The target is a histidine kinase from an Actinomycetes bacterium.

Target sequence: MIRDIRLEVEELSTLTAELVDLATDQVQSAEQIGTVDLLALTRDVAQRARRRSGRTIDVSDGGGNSIDGFSNQLLRAVSNLVDNAIKYSPAGSSIEISVDGGSVRVRDHGPGIAEKDLPHIFERFYRSIDARSAPGSGLGLAIVADAVSRHQGTVFAANAPDGGAIVGFDLPEP

Starting nanobody, numbered sequentially: QVQLVESGGGLVQPGRSLRLSCAASGYILNIGEMAWYRQAPGKQRELVASIRSTGKIKYADSVKGRFTISRDNGKNTVYLQMNSLKPEDTAVYYCNVLYEAYWGQGTQVTVSS

This is the structural model for those sequences.
């Protein structure tokens, strides 16, 4: 009983935080567009994620230039991609992130994405049957999609040929 | 899984043209970057051209002005129009999607008199 209540409180806390993130992105769209170095931003996200998770996270520089965007929205988007990769991949497995200008690609070595789920993973509140037992509300990738859409970009996802998932986005470059 | 089918290679004389195509199929939400690479005998594989879903295009310096990459998102197909072919363009041309994650089998392009 106490464990069940704690799990419910944790799930509600996660949902609340994700809703605040999504609402914050919607409201803060009036902030000024600035120059964003996605590589530097992604390295910062990866460093924080390494500290809290203990995972091996490799960030590679594919080249490219800074982009115009809202740095806080993109920070949240990259954070949610990385958190998703950590949550759905085995402890001890590595995560590879590639940044090339306006493009960010996150590769994990988990079970991948079921074919039936693939068209829906960026939808608000979508959770696969397998994911229902884990903390989360199905908003993390929706936050990514919202931020990417506000930057006139495109999200993408597929399973990797040797296992795991590839999830990311492409943004227009100046 | 994603599958790539390339076509359009062949043997041509210098100065002639070829058009390569590559169709992607399988379980994928939006193909991100689609690209053509080539590998000549004894050389490393090199990027020839890439095109992102946003429309951003890159070309290798050696092909600028002669080659044109394009894509049809409705068919998940990428094309490489190769004009003014030179013997130096002789190589196996590979289709690539998802930032080097998936590769086609390659199609041979040979330019010789």
């Amino acid at each position: 009983m106490i464990r069940d209540i704690r799990l419910e409180v944790e799930e509600l806390s996660t949902l609340t935080a994700e809703l605040v993130d999504l609402a914050t992105d919607q409201v803060q769209s009036a902030e000024q567009i600035g120059t964003v170095d996605l590589l530097a931003l992604t390295r910062d996200v990866a460093q924080r994620a390494r500290r809290r998770s203990g995972r091996t996270i490799d960030v590679s520089d594919g080249g490219g230039n800074s982009i115009d965007g809202f740095s806080n929205q993109l920070l949240r988007a990259v954070s949610n991609l990385v958190d998703n990769a950590i949550k759905y991949s085995p402890a001890g497995s590595s995560i590879e992130i590639s940044v090339d200008g306006g493009s960010v690609r996150v590769r994990d070595h988990g079970p991948g994405i079921a074919e039936k789920d693939l068209p829906h993973i960026f939808e608000r509140f979508y959770r696969s049957i397998d994911a229902r037992s884990a903390p989360g509300s199905g908003l993390g990738l929706a936050i990514v999609a919202d931020a990417v859409s506000r930057h006139q970009g495109t999200v993408f996802a597929a399973n990797a040929p040797d296992g795991g998932a590839i999830v990311g986005f492409d943004l227009p470059e100046p | 899984q994603v599958q790539l089918v390339e076509s359009g290679g062949g043997l041509v004389q210098p100065g002639r043209s070829l058009r390569l195509s590559c169709a992607a199929s399988g379980y994928i939400l939006n193909i991100g970057e689609m690209a053509w690479y080539r590998q000549a005998p004894g050389k490393q594989r090199e990027l020839v051209a890439s095109i992102r879903s946003t429309g951003k295009i890159k070309y290798a310096d050696s092909v600028k002005g002669r080659f044109t990459i394009s894509r049809d998102n409705g068919k998940n197909t990428v094309y490489l129009q190769m004009n003014s072919l030179k013997p130096e363009d002789t190589a196996v041309y590979y289709c690539n999607v998802l930032y080097e994650a998936y590769w086609g089998q390659g199609t041979q392009v040979t330019v010789s008199s």

Every structure and binding outcome here is a computed prediction, and nothing has been measured.

## Mutant 1

The starting nanobody is the current lead. Its Tyr99, in CDR3, hydrogen-bonds to the target's Ser103 and Asp170 and rests against Arg105 and Phe156. Its Tyr102 contacts target Pro161 and bonds to the Asn159 backbone. Is predicted complex formation favoured or disfavoured by mutating tyrosine 99 to glycine and tyrosine 102 to threonine?

Prediction: Strongly disfavoured. No reliable binding arrangement emerges. Removing two aromatic rings probably costs too much contact surface, though their shares cannot be separated.

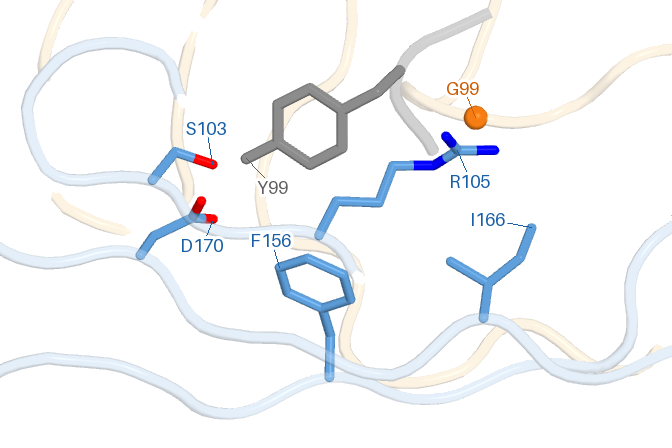
Tyrosine 99 to glycine, overlaid on the earlier pose, with the old side chain gray, the new residue orange, and target residues including Ser103, Phe156 and Asp170 blue. Dashes in these pictures mark polar contacts in a single prediction; the description keeps to bonds found in a majority of the models.

## Mutant 2

The binder's Ile28, in CDR1, touches target Ala158, while Tyr99 lies against the target's strands. After mutating isoleucine 28 to proline and tyrosine 99 to leucine, how well is this binder expected to bind?

Prediction: Probably far less well than before. The model cannot place it with confidence. Proline may distort CDR1, and leucine lacks tyrosine's ring and hydroxyl.

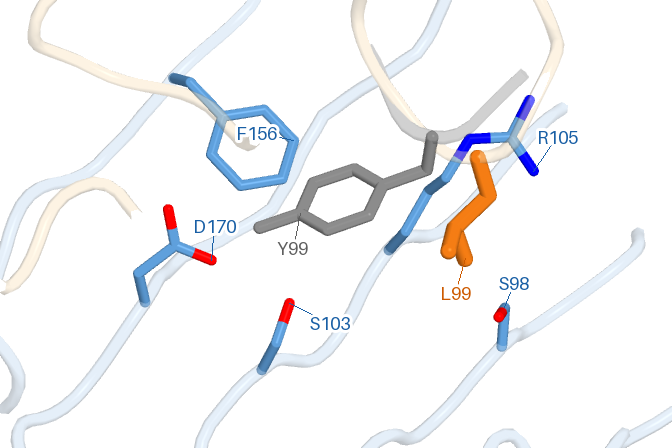
Tyrosine 99 to leucine, overlaid on the earlier pose near target Ser103, Arg105 and Phe156.

## Mutant 3

The binder's Leu98 and Tyr99 both lean on target Phe156. Would mutating leucine 98 to threonine and tyrosine 99 to aspartate give a stronger or weaker predicted candidate?

Prediction: Much weaker, it seems, with no dependable pose. Both replacements offer Phe156 less hydrophobic surface, and the aspartate may be repelled by target Asp170.

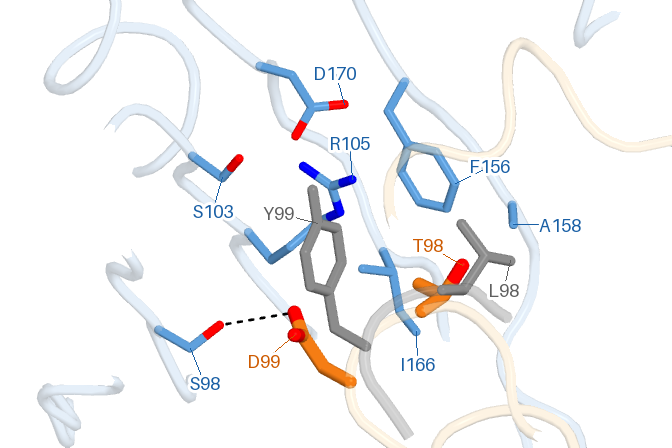
Leucine 98 to threonine and tyrosine 99 to aspartate, with target Arg105, Phe156 and Asp170.

## Mutant 4

In CDR1, Leu29 contacts the target's Phe122 and Ala157, sharing a backbone hydrogen bond with the latter. In CDR2, Ser53 touches target Thr154 and hydrogen-bonds to Asp170. Is mutating leucine 29 to serine and serine 53 to tyrosine a predicted upgrade?

Prediction: No, a large downgrade. The complex has no convincing arrangement. Serine may be too small to cover Phe122, tyrosine too bulky beside Asp170, or both.

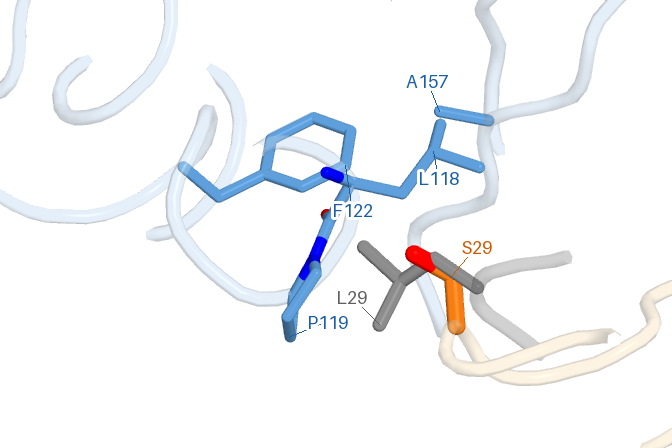
Leucine 29 to serine, near target Leu118, Phe122 and Ala157.

## Mutant 5

The binder's Arg52 forms salt bridges with target Asp100 and Glu173 and bonds to the Asp100 backbone. Its Ala101 only grazes target Arg105, Pro161 and Ile166. What does mutating arginine 52 to serine and alanine 101 to valine do to predicted binding?

Prediction: It weakens binding greatly, and the pose becomes uncertain. Serine cannot form salt bridges, but valine might instead be crowding CDR3, so the cause remains open.

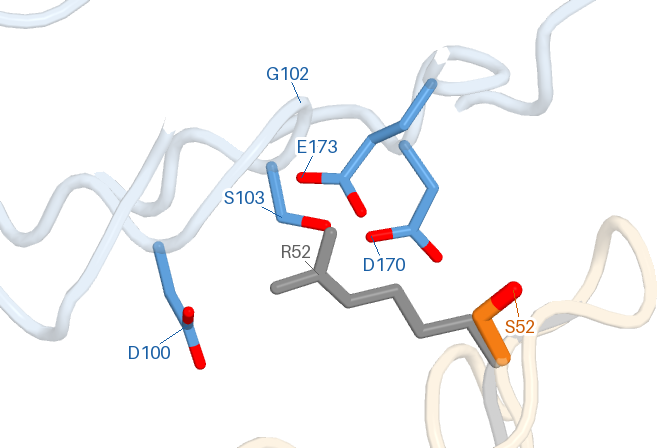
Arginine 52 to serine, near target Asp100, Asp170 and Glu173.

## Mutant 6

The binder's Tyr27 lies against Glu115 on a target helix, and Tyr99 bonds to target Ser103 and Asp170. Is predicted complex formation favoured or disfavoured by mutating tyrosine 27 to valine and tyrosine 99 to glutamine?

Prediction: Disfavoured. Val27 keeps Glu115 and adds target Leu118. Gln99 still touches Arg105 and bonds to target Ser98, but loses Ser103, Asp170 and Phe156. That one new bond plausibly fails to replace the ring's contacts, although valine may also contribute.

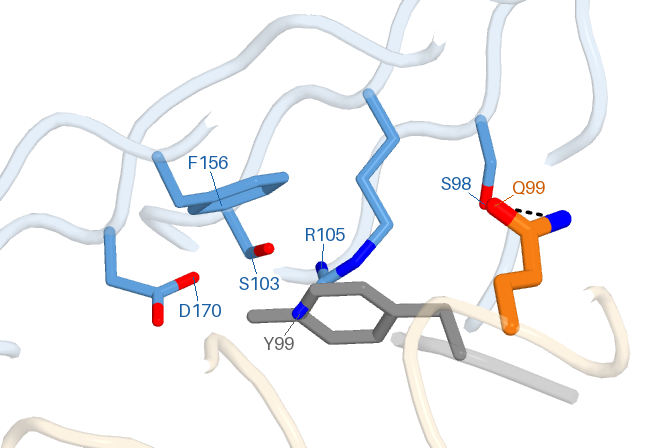
Tyrosine 99 to glutamine, with target Ser98, Arg105 and Phe156.

## Mutant 7

The binder's Tyr99 reaches target Ser103, Arg105, Phe156 and Asp170, while Tyr102 meets Asn159 and Pro161. After mutating tyrosine 99 to leucine and tyrosine 102 to phenylalanine, how well should it bind in the model?

Prediction: Probably less well than before. Phe102 spreads along target Ala158 to Pro161 and touches Ile166, but lacks the hydrogen bond. Leu99 retains only Arg105. The wider packing apparently cannot offset what the two tyrosines supplied.

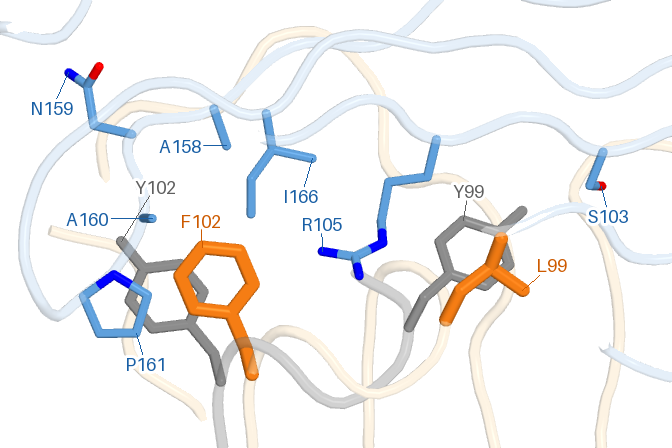
Tyrosine 99 to leucine and tyrosine 102 to phenylalanine, with target Arg105, Asn159, Pro161 and Ile166.

## Mutant 8

Gly32, in CDR1, makes only faint contact with target Phe156 and Asp170. Would mutating glycine 32 to glutamate give a stronger or weaker predicted candidate?

Prediction: Much weaker, it seems. Glu32 touches both residues and bonds to target Ser103, but puts negative charge beside Asp170. The binder's Tyr99 also loses hold of Phe156 and Asp170. Repulsion and crowding likely outweigh the added contacts.

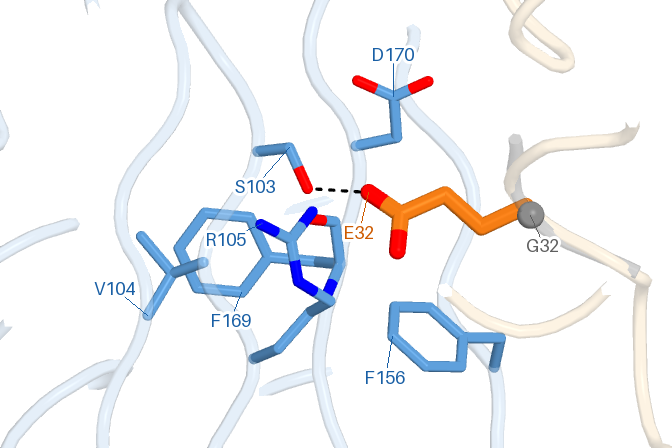
Glycine 32 to glutamate, with target Ser103, Phe156 and Asp170.

## Mutant 9

In CDR2, Thr54 sits against target Asp170, Leu171 and Pro172, and Lys56 forms a salt bridge with Glu173. Is mutating threonine 54 to valine and lysine 56 to asparagine a predicted upgrade?

Prediction: Yes, an upgrade, and both mutations enter the current lead. Val54 contacts target Gly153, Asp170 and Pro172, while Asn56 merely brushes Glu173. Valine may suit this partly nonpolar patch, and an exposed salt bridge may be worth little, but neither mutation is tested alone.

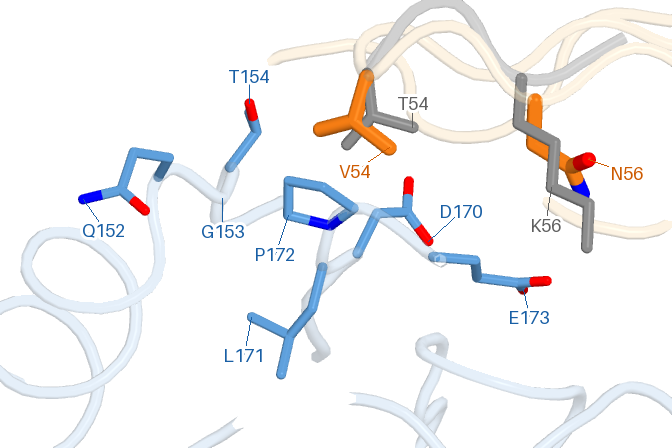
Threonine 54 to valine and lysine 56 to asparagine, with target Gly153, Pro172 and Glu173.

## Mutant 10

In the current lead, Leu29 rests on target Phe122 and pairs backbone to backbone with Ala157. What does mutating leucine 29 to glutamate do to predicted binding?

Prediction: It weakens binding. Glu29 preserves both interactions and also packs against Ala157. The penalty probably comes from holding a charge against a hydrophobic surface.

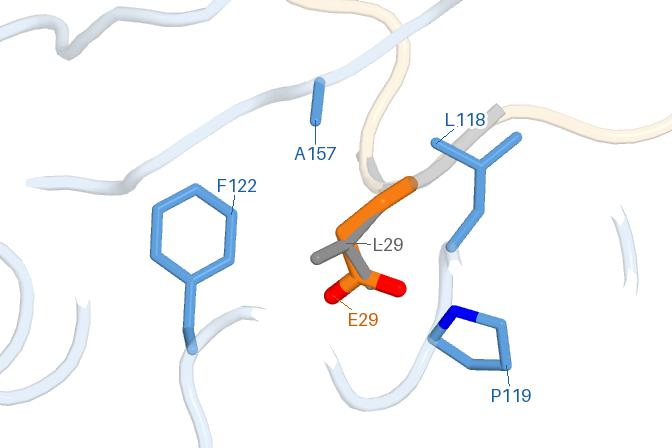
Leucine 29 to glutamate, with target Phe122 and Ala157.

## Mutant 11

The current lead still has Leu29 against target Phe122 and Ala157. Is predicted complex formation favoured or disfavoured by mutating leucine 29 to glycine?

Prediction: Strongly disfavoured. Gly29 holds no consistent contact. The binder's Tyr27, Ile28 and Val54 also let go of target Glu115, Ala158 and Gly153, respectively. Leucine's side chain seems to anchor CDR1 and keep its backbone positioned for bonding.

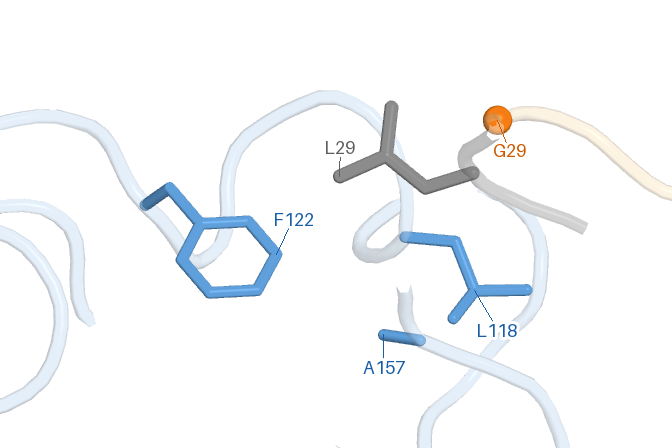
Leucine 29 to glycine, near target Leu118, Phe122 and Ala157.

## Mutant 12

The binder's Ile28 touches target Ala158, and Val54 touches Gly153, Asp170 and Pro172. After mutating isoleucine 28 to alanine and valine 54 to alanine, how well is it expected to bind?

Prediction: Probably less well than before. Ala28 moves to target Leu118 and Pro119, Ala54 loses Gly153, and the backbone bond between binder Leu29 and target Ala157 disappears. Despite some gains elsewhere, a smaller residue at 28 may let CDR1 slip.

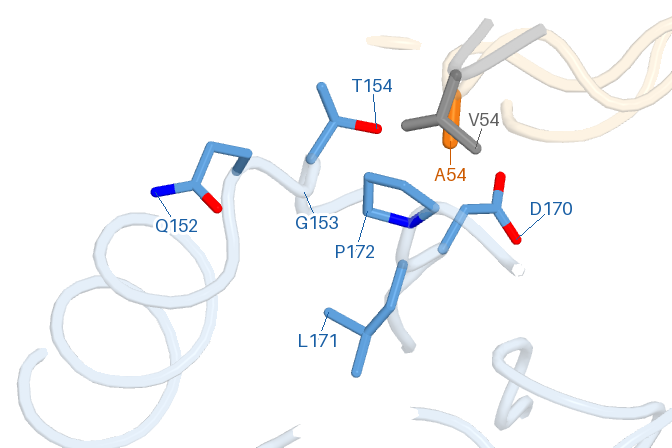
Valine 54 to alanine, with target Gly153, Asp170 and Pro172.

## Mutant 13

The binder's Arg52 bridges the target's acidic Asp100 and Glu173. Would mutating arginine 52 to threonine give a stronger or weaker predicted candidate?

Prediction: Stronger, it seems, and this becomes the current lead. Thr52 packs against target Asp170, while binder Ser53 gains a hydrogen bond to Asp170 and Asn56 one to the Leu171 backbone. A compact residue may let CDR2 settle closer, outweighing the lost salt bridges and the approach of binder Glu33 to target Asp100. Mutant 5's result may therefore reflect Val101, or serine's lack of threonine's methyl group.

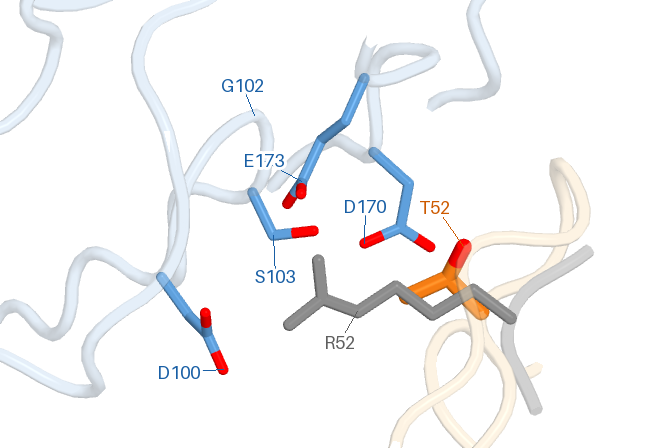
Arginine 52 to threonine, with target Asp100, Asp170 and Glu173.

## Mutant 14

The binder's Ser53 now hydrogen-bonds to target Asp170. Is mutating serine 53 to threonine a predicted upgrade?

Prediction: No, a downgrade. Thr53 keeps the bond and adds contact with target Thr154, so the contacts do not explain the loss. A branched side chain may fit this turn poorly.

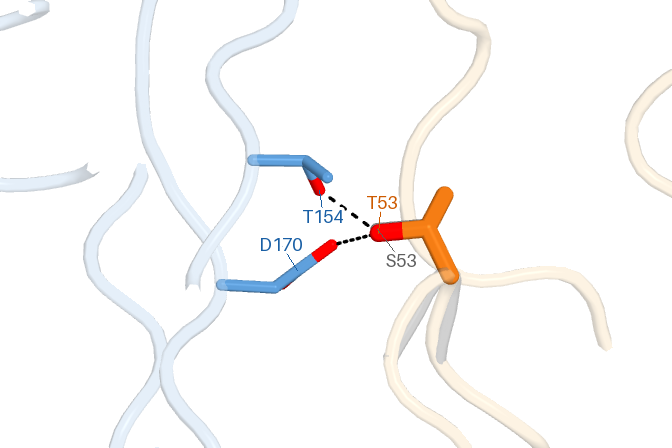
Serine 53 to threonine, with target Thr154 and Asp170.

## Mutant 15

In the current lead, Glu33 lies near the like-charged target Asp100, and Tyr99 rests on Arg105. What does mutating glutamate 33 to aspartate and tyrosine 99 to phenylalanine do to predicted binding?

Prediction: It weakens binding greatly. Asp33 forms a salt bridge with Arg105, but Phe99 finds no lasting contact. The binder may have shifted, and either mutation could be responsible.

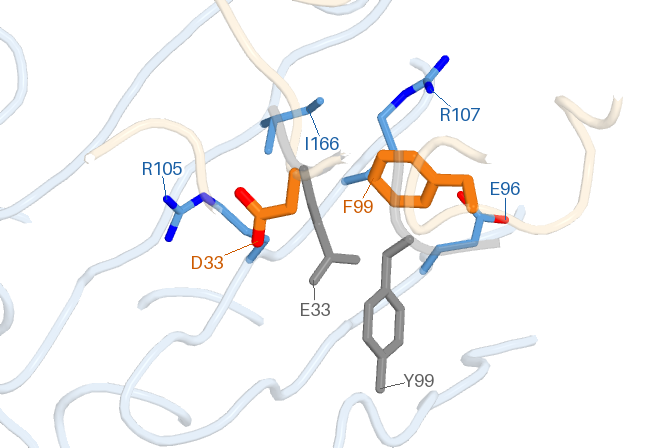
Glutamate 33 to aspartate and tyrosine 99 to phenylalanine near target Glu96, Arg105 and Arg107, with the old binder overlaid on the new pose.

## Mutant 16

The binder's Ile28 contacts target Ala158, and Tyr99 contacts Arg105. Is predicted complex formation favoured or disfavoured by mutating isoleucine 28 to phenylalanine and tyrosine 99 to tryptophan?

Prediction: Favoured, and both mutations join the current lead. Phe28 stays on Ala158. Trp99 packs against target Ser103 and Arg105 and hydrogen-bonds to Arg105 through its backbone. Binder Ser53 adds a backbone bond to Asp170, and Leu98 moves from Phe156 to Ala158. Either larger ring could be covering the target's strands more fully.

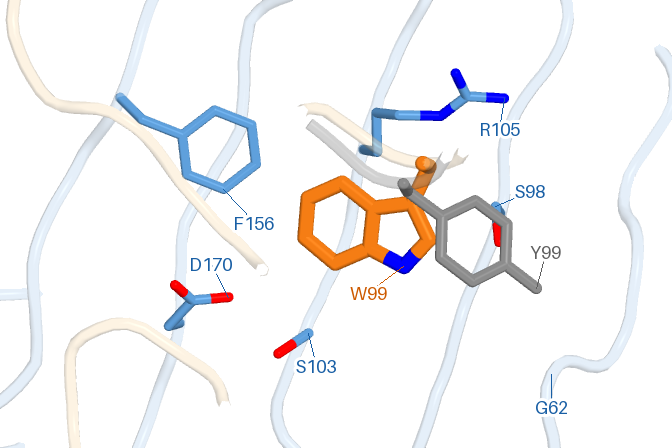
Tyrosine 99 to tryptophan, with target Ser103, Arg105 and Phe156.

## Mutant 17

The binder's Tyr27 touches target Glu115, and Val54 touches Gly153 and Asp170 to Pro172. After mutating tyrosine 27 to serine and valine 54 to alanine, how well should it bind in the model?

Prediction: Probably about as well as before, so the current lead stands. Ser27 keeps its contact with Glu115 and adds a hydrogen bond, while Ala54 loses only Gly153. Both positions appear tolerant, which points toward Ala28 as the problem in mutant 12.

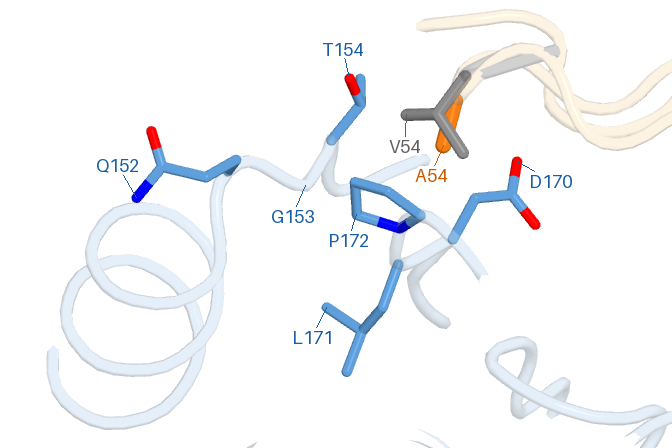
Valine 54 to alanine, with target Gly153, Leu171 and Pro172.

## Mutant 18

The binder's Trp99 lies against target Ser103 and Arg105. Would mutating tryptophan 99 to tyrosine give a stronger or weaker predicted candidate?

Prediction: Neither; it seems equivalent, and Trp99 stays. Tyr99 bonds to target Ser103 and Asp170 and packs against Ser103, Arg105 and Phe156, while binder Ser53 loses its backbone bond. With the two rings interchangeable here, Phe28 is the likelier source of mutant 16's gain.

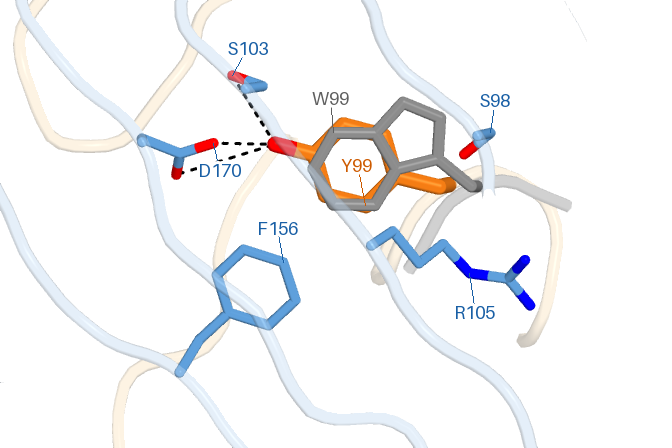
Tryptophan 99 to tyrosine, with target Ser103, Arg105, Phe156 and Asp170.

## What the target wants

The best design is mutant 16, carrying Phe28, Thr52, Val54, Asn56 and Trp99. It has a confidently modelled interface and is predicted to bind far better than the starting nanobody.

Final sequence: QVQLVESGGGLVQPGRSLRLSCAASGYFLNIGEMAWYRQAPGKQRELVASITSVGNIKYADSVKGRFTISRDNGKNTVYLQMNSLKPEDTAVYYCNVLWEAYWGQGTQVTVSS

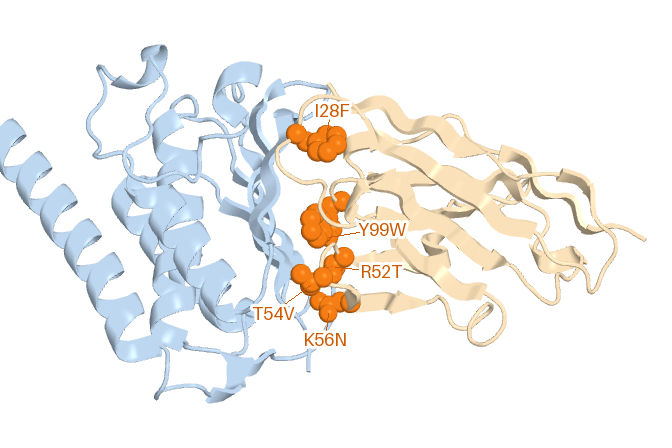
The final complex, with the target pale blue, the binder pale orange and the mutated side chains as orange spheres.

In CDR1, the predictions favour hydrophobic Leu29 against target Phe122, with its backbone bonded to Ala157, and a bulky residue at 28, preferably phenylalanine, against Ala158. Binder Asn30 contacts target Thr154, Val155 and Phe156, but is never varied. Position 27 accepts tyrosine or serine.

In CDR2, they favour compact residues along target Asp170 to Glu173: threonine at 52, serine at 53, valine or alanine at 54, and asparagine at 56. The original salt bridges from 52 and 56 appear dispensable.

In CDR3, they favour tyrosine or tryptophan at 99, against target Ser103 and Arg105. Every other replacement there fares worse, though always alongside a second mutation. Leu98 and Tyr102 are best retained on similarly indirect evidence.

The predictions argue against glycine or glutamate at binder position 29, glutamate at 32 beside target Asp170, and even a modest enlargement of Ser53.